# Reading an antibody interface with ribosomal protein bL21

Target, bacterial large ribosomal subunit protein bL21: MYAVIESGSKQYRVTEGDVIRVEKLPVEVGKKVELERVLMVADGDETKVGTPVLEGAQVSATVKEHGRGKKIIVYKHRKNYHKKQGHRQDYTSLQIDKISAG

Starting antibody Fv: VH: QITLKESGPTLVKPTQTLTLTCTVSGFSLTSYHVNWIRQPPGKALEWLGVILKKGDTAYNAAFMSRLTITKDNSKNQVVLTMNNMDPVDTATYYCARTKGKGGKFYFDYWGQGTLVTVSS VL: DIQMTQSPSSLSASVGDRVTITCKASQDIKDELAWYQQKPGKAPKLLIYDASTRHTGVPDRFSGSGYGTDFTFTISSLQPEDIATYFCQQYFLLPSTFGQGTKLEIK

Predicted starting complex, target first:
């Protein structure tokens, strides 16, 4: 069984027990969250898709940590001129506890 | 023998609505999902959408506003409707089957495709 | 969307040669990759799914490997009937996306 969820502007395909990194959530480490936007659940015998959200589905997770991602360096090349632009994304690690198709 | 066959017009004028029918044989539309895929000349294939065995649909966001997939299980037909056609929509259109379980959307059988040309 | 980069775009080889085609995904797709053969004027035909599993009736000379982002399709000993375009597909996330194809010709 897997689900596809949307958190921030990105999609994640998850199974129970997976750990994923999403855009930072305002939730303390150790607390449970319900992922609000479940787009699809596939459970081997049935697949359900939303248009775009599958409203009967539930995906619960536990916040494992908050942190900073690696620095992403963006180069611009202009007439013997090189600029480096770095930025980091704060993240929340979630452990997927349970997926329910509804 | 499993077959899928696309049928419909091969020439469409800009702004018109395209309707293609995929007729299937050798399997039940209540047991398998059916996808629509297209290939513009000289370009990669593009997935358009799927109708699941139970009738749910999912569409590629790039086409979602003008795309509808329906089916009639008793007639073994899956119908693609695409509004407001433009010359850039010129492509070969395929229907293709996905197994109705496992949640893995690869295509085990394809139709031969039909070329649709959109021009004045 | 997940981009699939396939190489080479075309390939010419002799009967009996080992042929290798690659696909690279723009993000981790685990093993959710399929390979297809399409002969001119014909429907595409599934060869490999789950990166390495041959579809029923596919000859042993066709194989696939890879996990994550880098995938390889191999024909161990090229036969004359293998003239076709080959392409990969990821089905890890919707929309499903495809490599641009490799046209294989026999010398």
């Amino acid at each position: 069984m897997y689900a596809v969820i949307e958190s921030g502007s990105k999609q994640y395909r998850v199974t129970e027990g997976d750990v994923i990194r999403v855009e930072k959530l305002p939730v303390e480490v150790g607390k449970k969250v319900e992922l609000e936007r479940v787009l699809m659940v596939a459970d081997g015998d049935e697949t359900k898709v939303g248009t775009p959200v599958l409203e009967g589905a539930q995906v619960s997770a536990t916040v494992k940590e908050h942190g900073r991602g690696k620095k992403i360096i963006v180069y611009k090349h202009r007439k013997n001129y090189h600029k480096k632009q770095g930025h980091r994304q704060d993240y929340t690690s979630l452990q997927i506890d349970k997926i329910s198709a509804g | 023998q499993i077959t899928l066959k696309e049928s419909g017009p091969t020439l469409v004028k800009p702004t018109q609505t395209l309707t293609l029918t995929c007729t299937v044989s050798g399997f039940s539309l209540t047991s398998y999902h059916v996808n629509w895929i297209r290939q513009p000349p000289g370009k990669a294939l593009e997935w358009l959408g799927v109708i699941l065995k139970k009738g749910d649909t999912a569409y590629n966001a790039a086409f979602m506003s003008r795309l509808t997939i329906t089916k009639d299980n008793s007639k073994n037909q899956v119908v693609l409707t695409m509004n407001n056609m433009d010359p850039v929509d010129t492509a070969t259109y395929y229907c293709a089957r996905t197994k109705g379980k496992g949640g893995k959307f690869y295509f085990d059988y394809w139709g031969q495709g039909t070329l649709v040309t959109v021009s004045s | 969307d997940i981009q699939m980069t396939q190489s080479p775009s075309s390939l010419s080889a002799s009967v009996g040669d080992r042929v290798t085609i690659t696909c690279k995904a723009s993000q981790d797709i685990k093993d959710e990759l399929a390979w297809y053969q399409q002969k001119p004027g014909k429907a595409p035909k599934l060869l490999i799914y789950d990166a390495s599993t041959r579809h029923t009736g596919v000859p042993d000379r066709f194989s696939g490997s890879g996990y994550g982002t880098d995938f390889t399709f191999t024909i161990s000993s090229l036969q004359p009937e293998d003239i076709a375009t080959y392409f990969c597909q990821q089905y890890f996330l919707l929309p499903s996306t495809f490599g641009q194809g490799t046209k294989l010709e026999i010398k």

The site spans target strands bearing Y2, V4, Q11, R13, M40, E46, T47 and V49, plus the loop at G44 and D45. Antibody residues are marked heavy or light and numbered sequentially along each chain. All structures and binding outcomes here come from computation, not experiment.

## 1. Heavy K53H + heavy G103N + light E32Y

Heavy K53 hydrogen-bonds to target D45's backbone, heavy G103's backbone bonds to target Y2, and light E32 forms a salt bridge with target R13. What if all three change?

Prediction: Binding is reduced, and no reliable pose emerges. Losing the salt bridge may contribute, but no substitution is isolated.

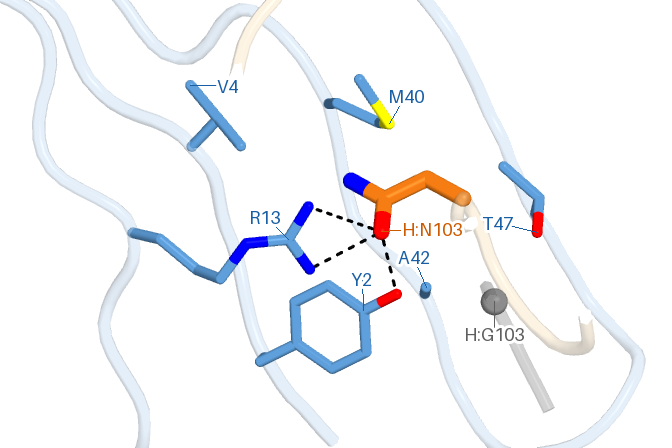
Heavy G103N, old side chain gray and new orange, with target Y2, M40 and T47 in blue. Each close-up shows one of several predicted models, with close polar atoms joined by dashes; the text follows the consensus of the predictions, so the two can differ.

## 2. Heavy F105L

Heavy F105 rests against target M40. What does leucine do here?

Prediction: This variant is far less likely to bind, by the model, and cannot be placed confidently. The smaller leucine probably cannot replace the ring's broad contact with methionine.

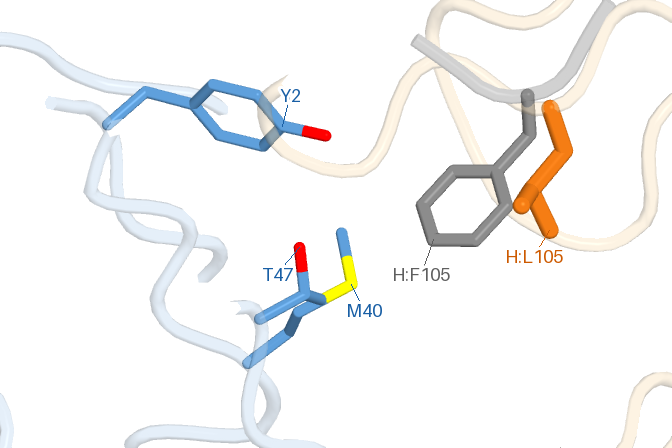
Heavy F105L overlaid on the earlier pose, with target Y2, M40 and T47.

## 3. Heavy L52F + heavy G103N

Heavy L52 touches target T47 and V49, while heavy G103's backbone bonds to target Y2. How do larger residues fare?

Prediction: The pair is predicted to impair binding. The pose is uncertain, though either residue might crowd the interface.

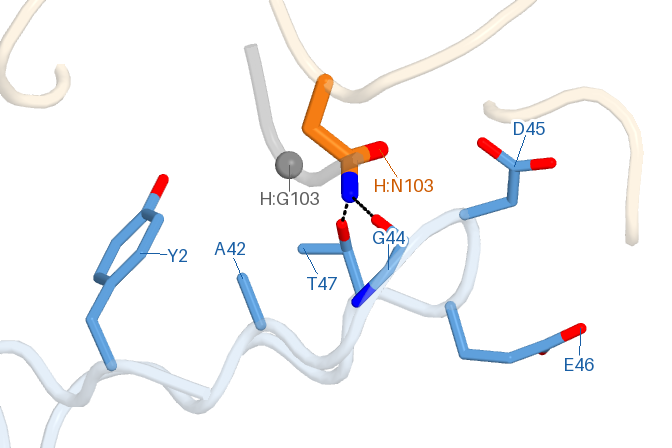
Heavy G103N with target Y2, G44 and T47.

## 4. Light F92W

Light F92 lies against target R13. What follows from a larger ring?

Prediction: Binding is improved, making this the best design so far. Light W92 keeps the packing and adds a backbone hydrogen bond to target R13. Its broad indole plausibly suits arginine's flat, charged group.

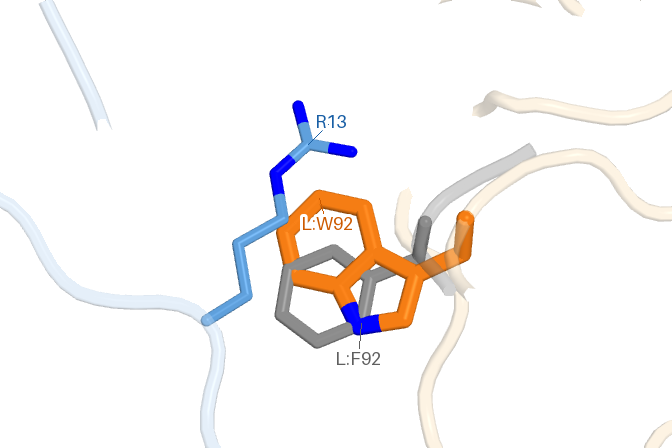
Light F92W with target R13.

## 5. Heavy Y59F + heavy G103R

In the light W92 design, heavy Y59 contacts target T51, and heavy G103's backbone bonds to target T47. What if one loses its hydroxyl and the other becomes arginine?

Prediction: A much weaker binder is expected, with no dependable pose. Arginine may not fit where glycine approaches the target, though the hydroxyl could also matter.

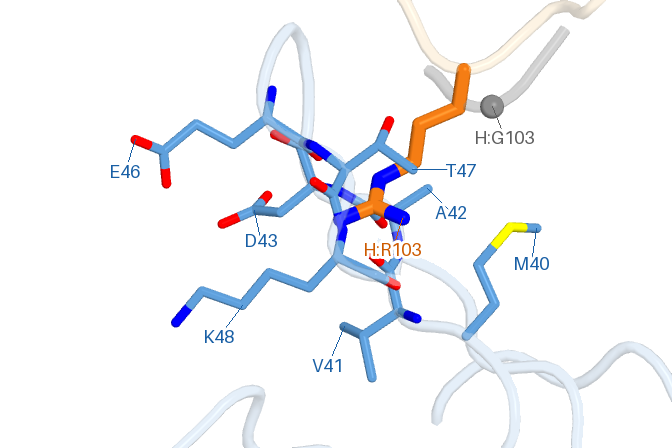
Heavy G103R overlaid on the earlier pose, with target M40, A42 and T47.

## 6. Heavy D56Q

Heavy D56 only grazes target T47, K48 and V49. What does a longer, neutral side chain do?

Prediction: The substitution is predicted to be damaging. Heavy Q56 hydrogen-bonds to target V49's backbone, but heavy T57 loses a bond to target T51, which may outweigh the gain.

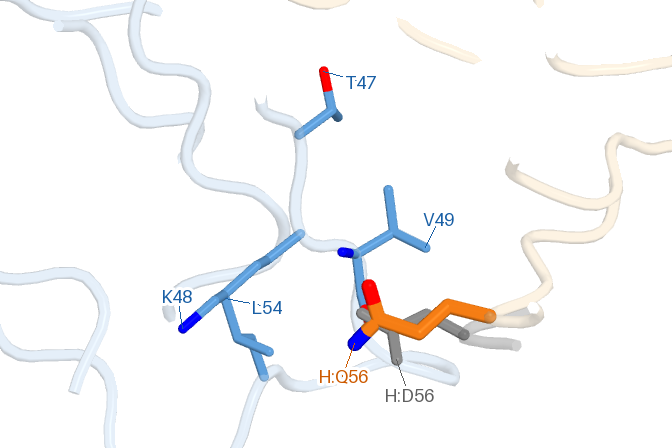
Heavy D56Q with target T47, K48 and V49.

## 7. Heavy T98S

Heavy T98 makes no lasting target contact. What happens without its methyl group?

Prediction: Binding is reduced, although heavy S98 also stays off the target. Heavy G102 and G103 lose backbone bonds to target Y2 and T47, respectively, while heavy G103 gains one to Y2 and heavy K53 bonds to target D45. Threonine may help shape CDR-H3.

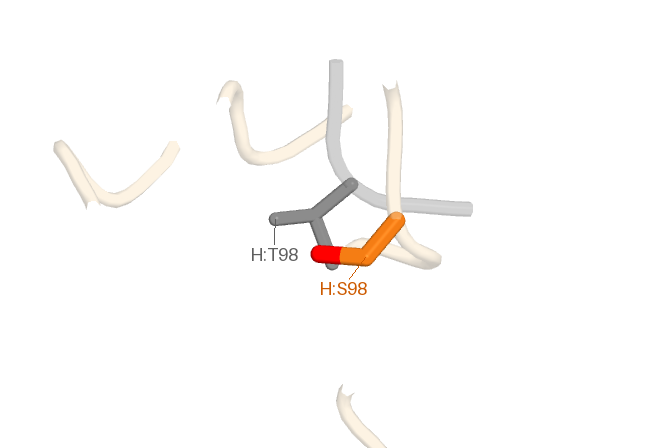
Heavy T98S, with no target residue near enough to draw.

## 8. Heavy Y59L + light L93D

Heavy Y59 meets target T51, and light L93 sits against target V4 and Q11. How do leucine and aspartate compare?

Prediction: The pair is predicted to impair binding severely, leaving the pose unresolved. A charge beside valine is probably costly, as losing the tyrosine ring may be.

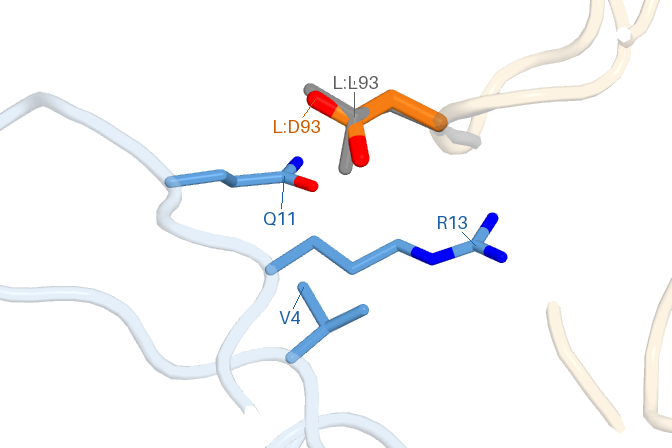
Light L93D overlaid on the earlier pose, with target V4, Q11 and R13.

## 9. Heavy T57K + heavy A58Q

Heavy T57 bonds to target T51 through both backbone and side chain, and heavy A58 touches target V49. What if both grow longer?

Prediction: A stronger binder is expected, and both substitutions are kept. Heavy K57 retains only the backbone bond. Heavy Q58 still touches target V49 and hydrogen-bonds to the backbones of target L39 and G50, while heavy D56 gains a bond to V49's backbone. Glutamine's reach and its amide, both donor and acceptor, may help, but its effect is not isolated.

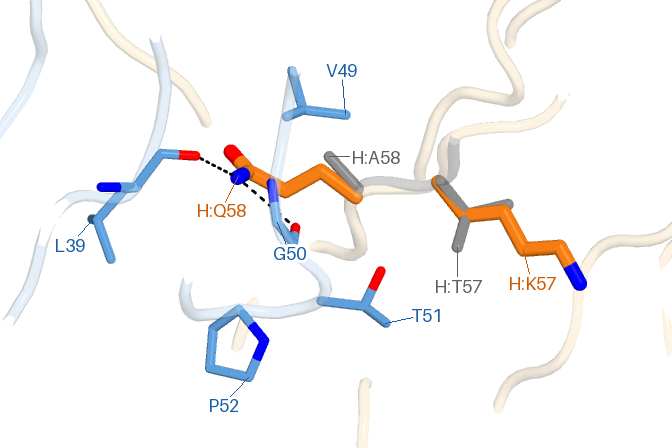
Heavy T57K + heavy A58Q with target L39, V49, G50 and T51.

## 10. Heavy L52T + heavy D56V

Heavy L52 contacts target T47 and V49, while heavy D56 touches V49 and bonds to its backbone. What if the first turns polar and the second nonpolar?

Prediction: Binding is sharply reduced, without a trustworthy pose. Valine cannot make that hydrogen bond, and threonine may cover target V49 poorly.

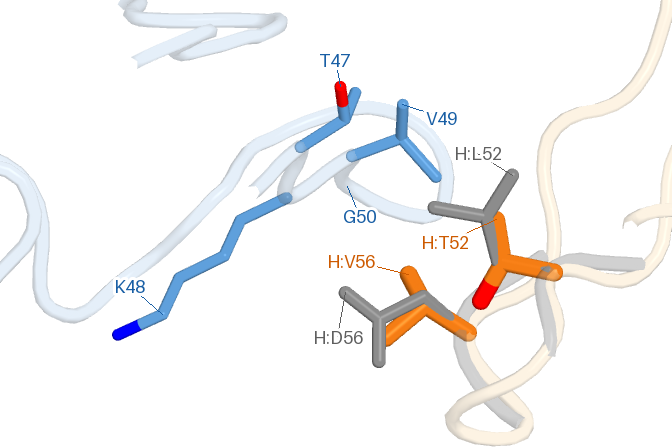
Heavy L52T + heavy D56V overlaid on the earlier pose, with target T47 and V49.

## 11. Heavy G103Y + light L94W

Backbone hydrogen bonds join heavy G103 to target Y2 and T47, and light L94 to target Q11. What do two aromatic residues do?

Prediction: They are predicted to be very damaging, and the pose changes. Heavy Y103 now bonds to target G8's backbone and contacts G8, E23, L25 and P26. Light W94 bonds backbone to backbone with target P26 and touches P26 and V27. The added bulk probably does not fit the original site.

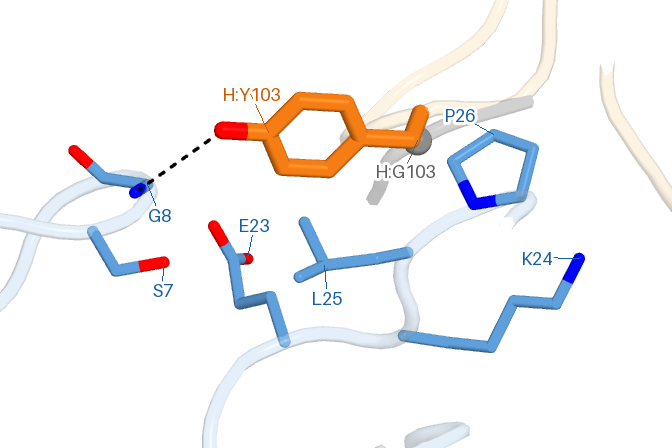
Heavy G103Y with target G8, E23, L25 and P26, the old binder overlaid on the new pose.

## 12. Heavy K53E + heavy D56Q

Heavy K53 now just brushes target D45, and heavy D56 touches and bonds to target V49. How does a charge reversal combine with glutamine?

Prediction: The pair is predicted to be advantageous and is carried forward. Heavy Q56 keeps both V49 contacts and adds packing against target K48, and heavy G102 gains a backbone bond to target D45. Heavy E53 lies near the like-charged target E46, which does not explain a gain. Unlike in variant 6, there is no heavy T57 side-chain bond to lose, perhaps making glutamine less costly.

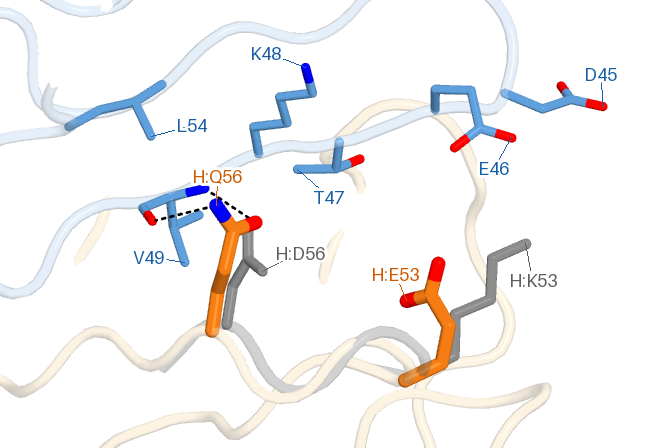
Heavy K53E + heavy D56Q with target D45, E46, K48 and V49.

## 13. Heavy Q58A + light K30Y + light H55E

Heavy Q58 bonds to target L39 and G50 and touches V49, while neither light residue has a stable target contact. What does replacing them do?

Prediction: The variant is less likely to bind, by the model. Heavy A58 keeps only the packing, heavy Q56 stops packing against target V49, and the light positions remain unengaged. The missing amide bonds are a plausible, unproven cause.

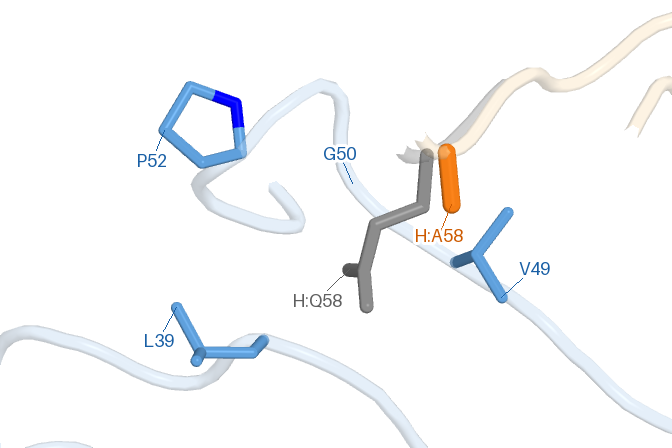
Heavy Q58A with target L39, V49 and G50.

## 14. Heavy E53K + light E32D + light W92F

Heavy E53 neighbours target E46, while light E32 and W92 engage target R13. What if lysine returns and both arginine partners shrink?

Prediction: A weaker binder is expected. Light D32 and F92 preserve the R13 interactions, and heavy K53 finds no steady partner. Heavy Q56 and F105 lose packing against target V49 and M40, respectively, and heavy G102 loses its bond to target D45. The smaller residues may shift the interface.

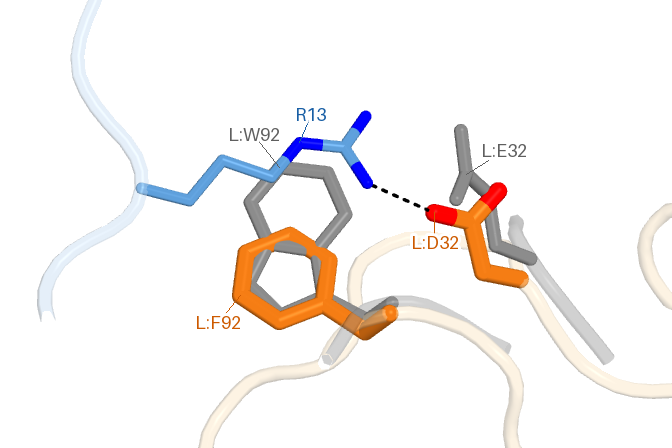
Light E32D + light W92F with target R13.

## 15. Heavy Q56H + heavy Y59Q

Heavy Q56 lies along target K48 and V49, bonding to the latter's backbone, and heavy Y59 touches target T51. How do histidine and glutamine fare?

Prediction: Binding is greatly reduced, and no convincing pose forms. Histidine may miss the backbone bond, and glutamine may not replace the ring's packing.

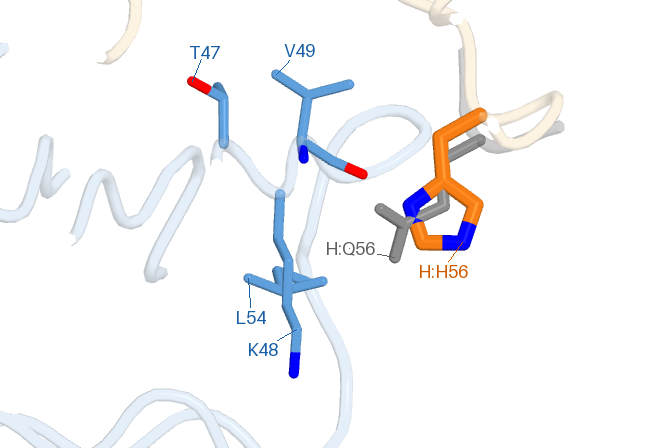
Heavy Q56H with target T47, K48 and V49.

## 16. Heavy L52V + heavy E53K + heavy K99P

Heavy L52 contacts target T47, K48 and V49, heavy E53 sits near target E46, and heavy K99 has no persistent target contact. What follows from changing all three?

Prediction: The combination is predicted to improve binding and is kept. Heavy V52 touches only target V49, heavy K53 bonds to target D45's backbone, and heavy P99 stays off the target. The backbone bonds of heavy G102 and G103 switch to target G44 and Y2, respectively, and heavy F105 gains contact with target T47. Relieved charge repulsion and a proline-stiffened loop may both contribute.

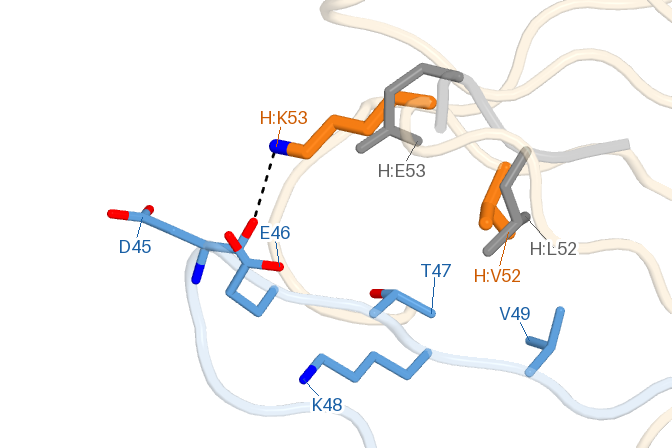
Heavy L52V + heavy E53K with target D45, E46 and V49.

## What does this target want from a binder?

The overall best design, variant 16: VH: QITLKESGPTLVKPTQTLTLTCTVSGFSLTSYHVNWIRQPPGKALEWLGVIVKKGQKQYNAAFMSRLTITKDNSKNQVVLTMNNMDPVDTATYYCARTPGKGGKFYFDYWGQGTLVTVSS VL: DIQMTQSPSSLSASVGDRVTITCKASQDIKDELAWYQQKPGKAPKLLIYDASTRHTGVPDRFSGSGYGTDFTFTISSLQPEDIATYFCQQYWLLPSTFGQGTKLEIK

It carries heavy L52V + D56Q + T57K + A58Q + K99P and light F92W, and is expected to be a far stronger binder than the starting antibody.

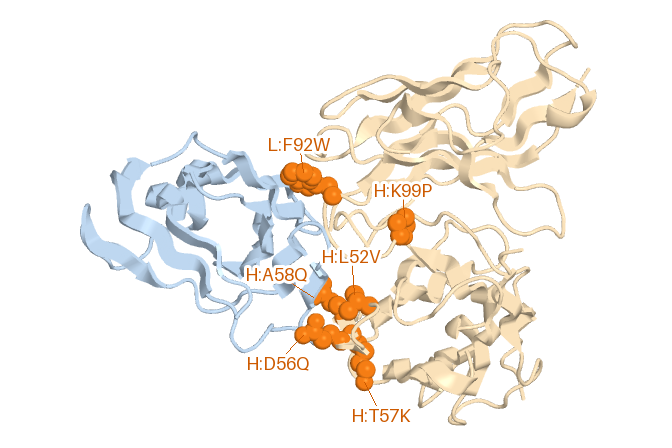
The final complex, target pale blue and binder pale orange, with changed side chains as orange spheres.

The predictions favor a CDR-H2 that hydrogen-bonds to the target's backbone. In the best combination, heavy Q56 reaches target V49 and heavy Q58 reaches target L39 and G50, although heavy D56Q alone is unfavorable in an earlier design. Around them, an aliphatic heavy 52 covers target V49, heavy Y59 meets target T51, and heavy K53 and K54 face the acidic target D45 and E46.

They also favor aromatic heavy F105 on target M40, nonpolar light L93 on target V4, and acidic light E32 with aromatic light W92 at target R13. Heavy G102 and G103 bond through their backbones, and every variant enlarging heavy 103 fares worse, though always alongside other substitutions. The predictions argue against bulk there, leucine at heavy 105, serine at heavy 98 and, less certainly, a negative charge at light 93 or replacing heavy Y59.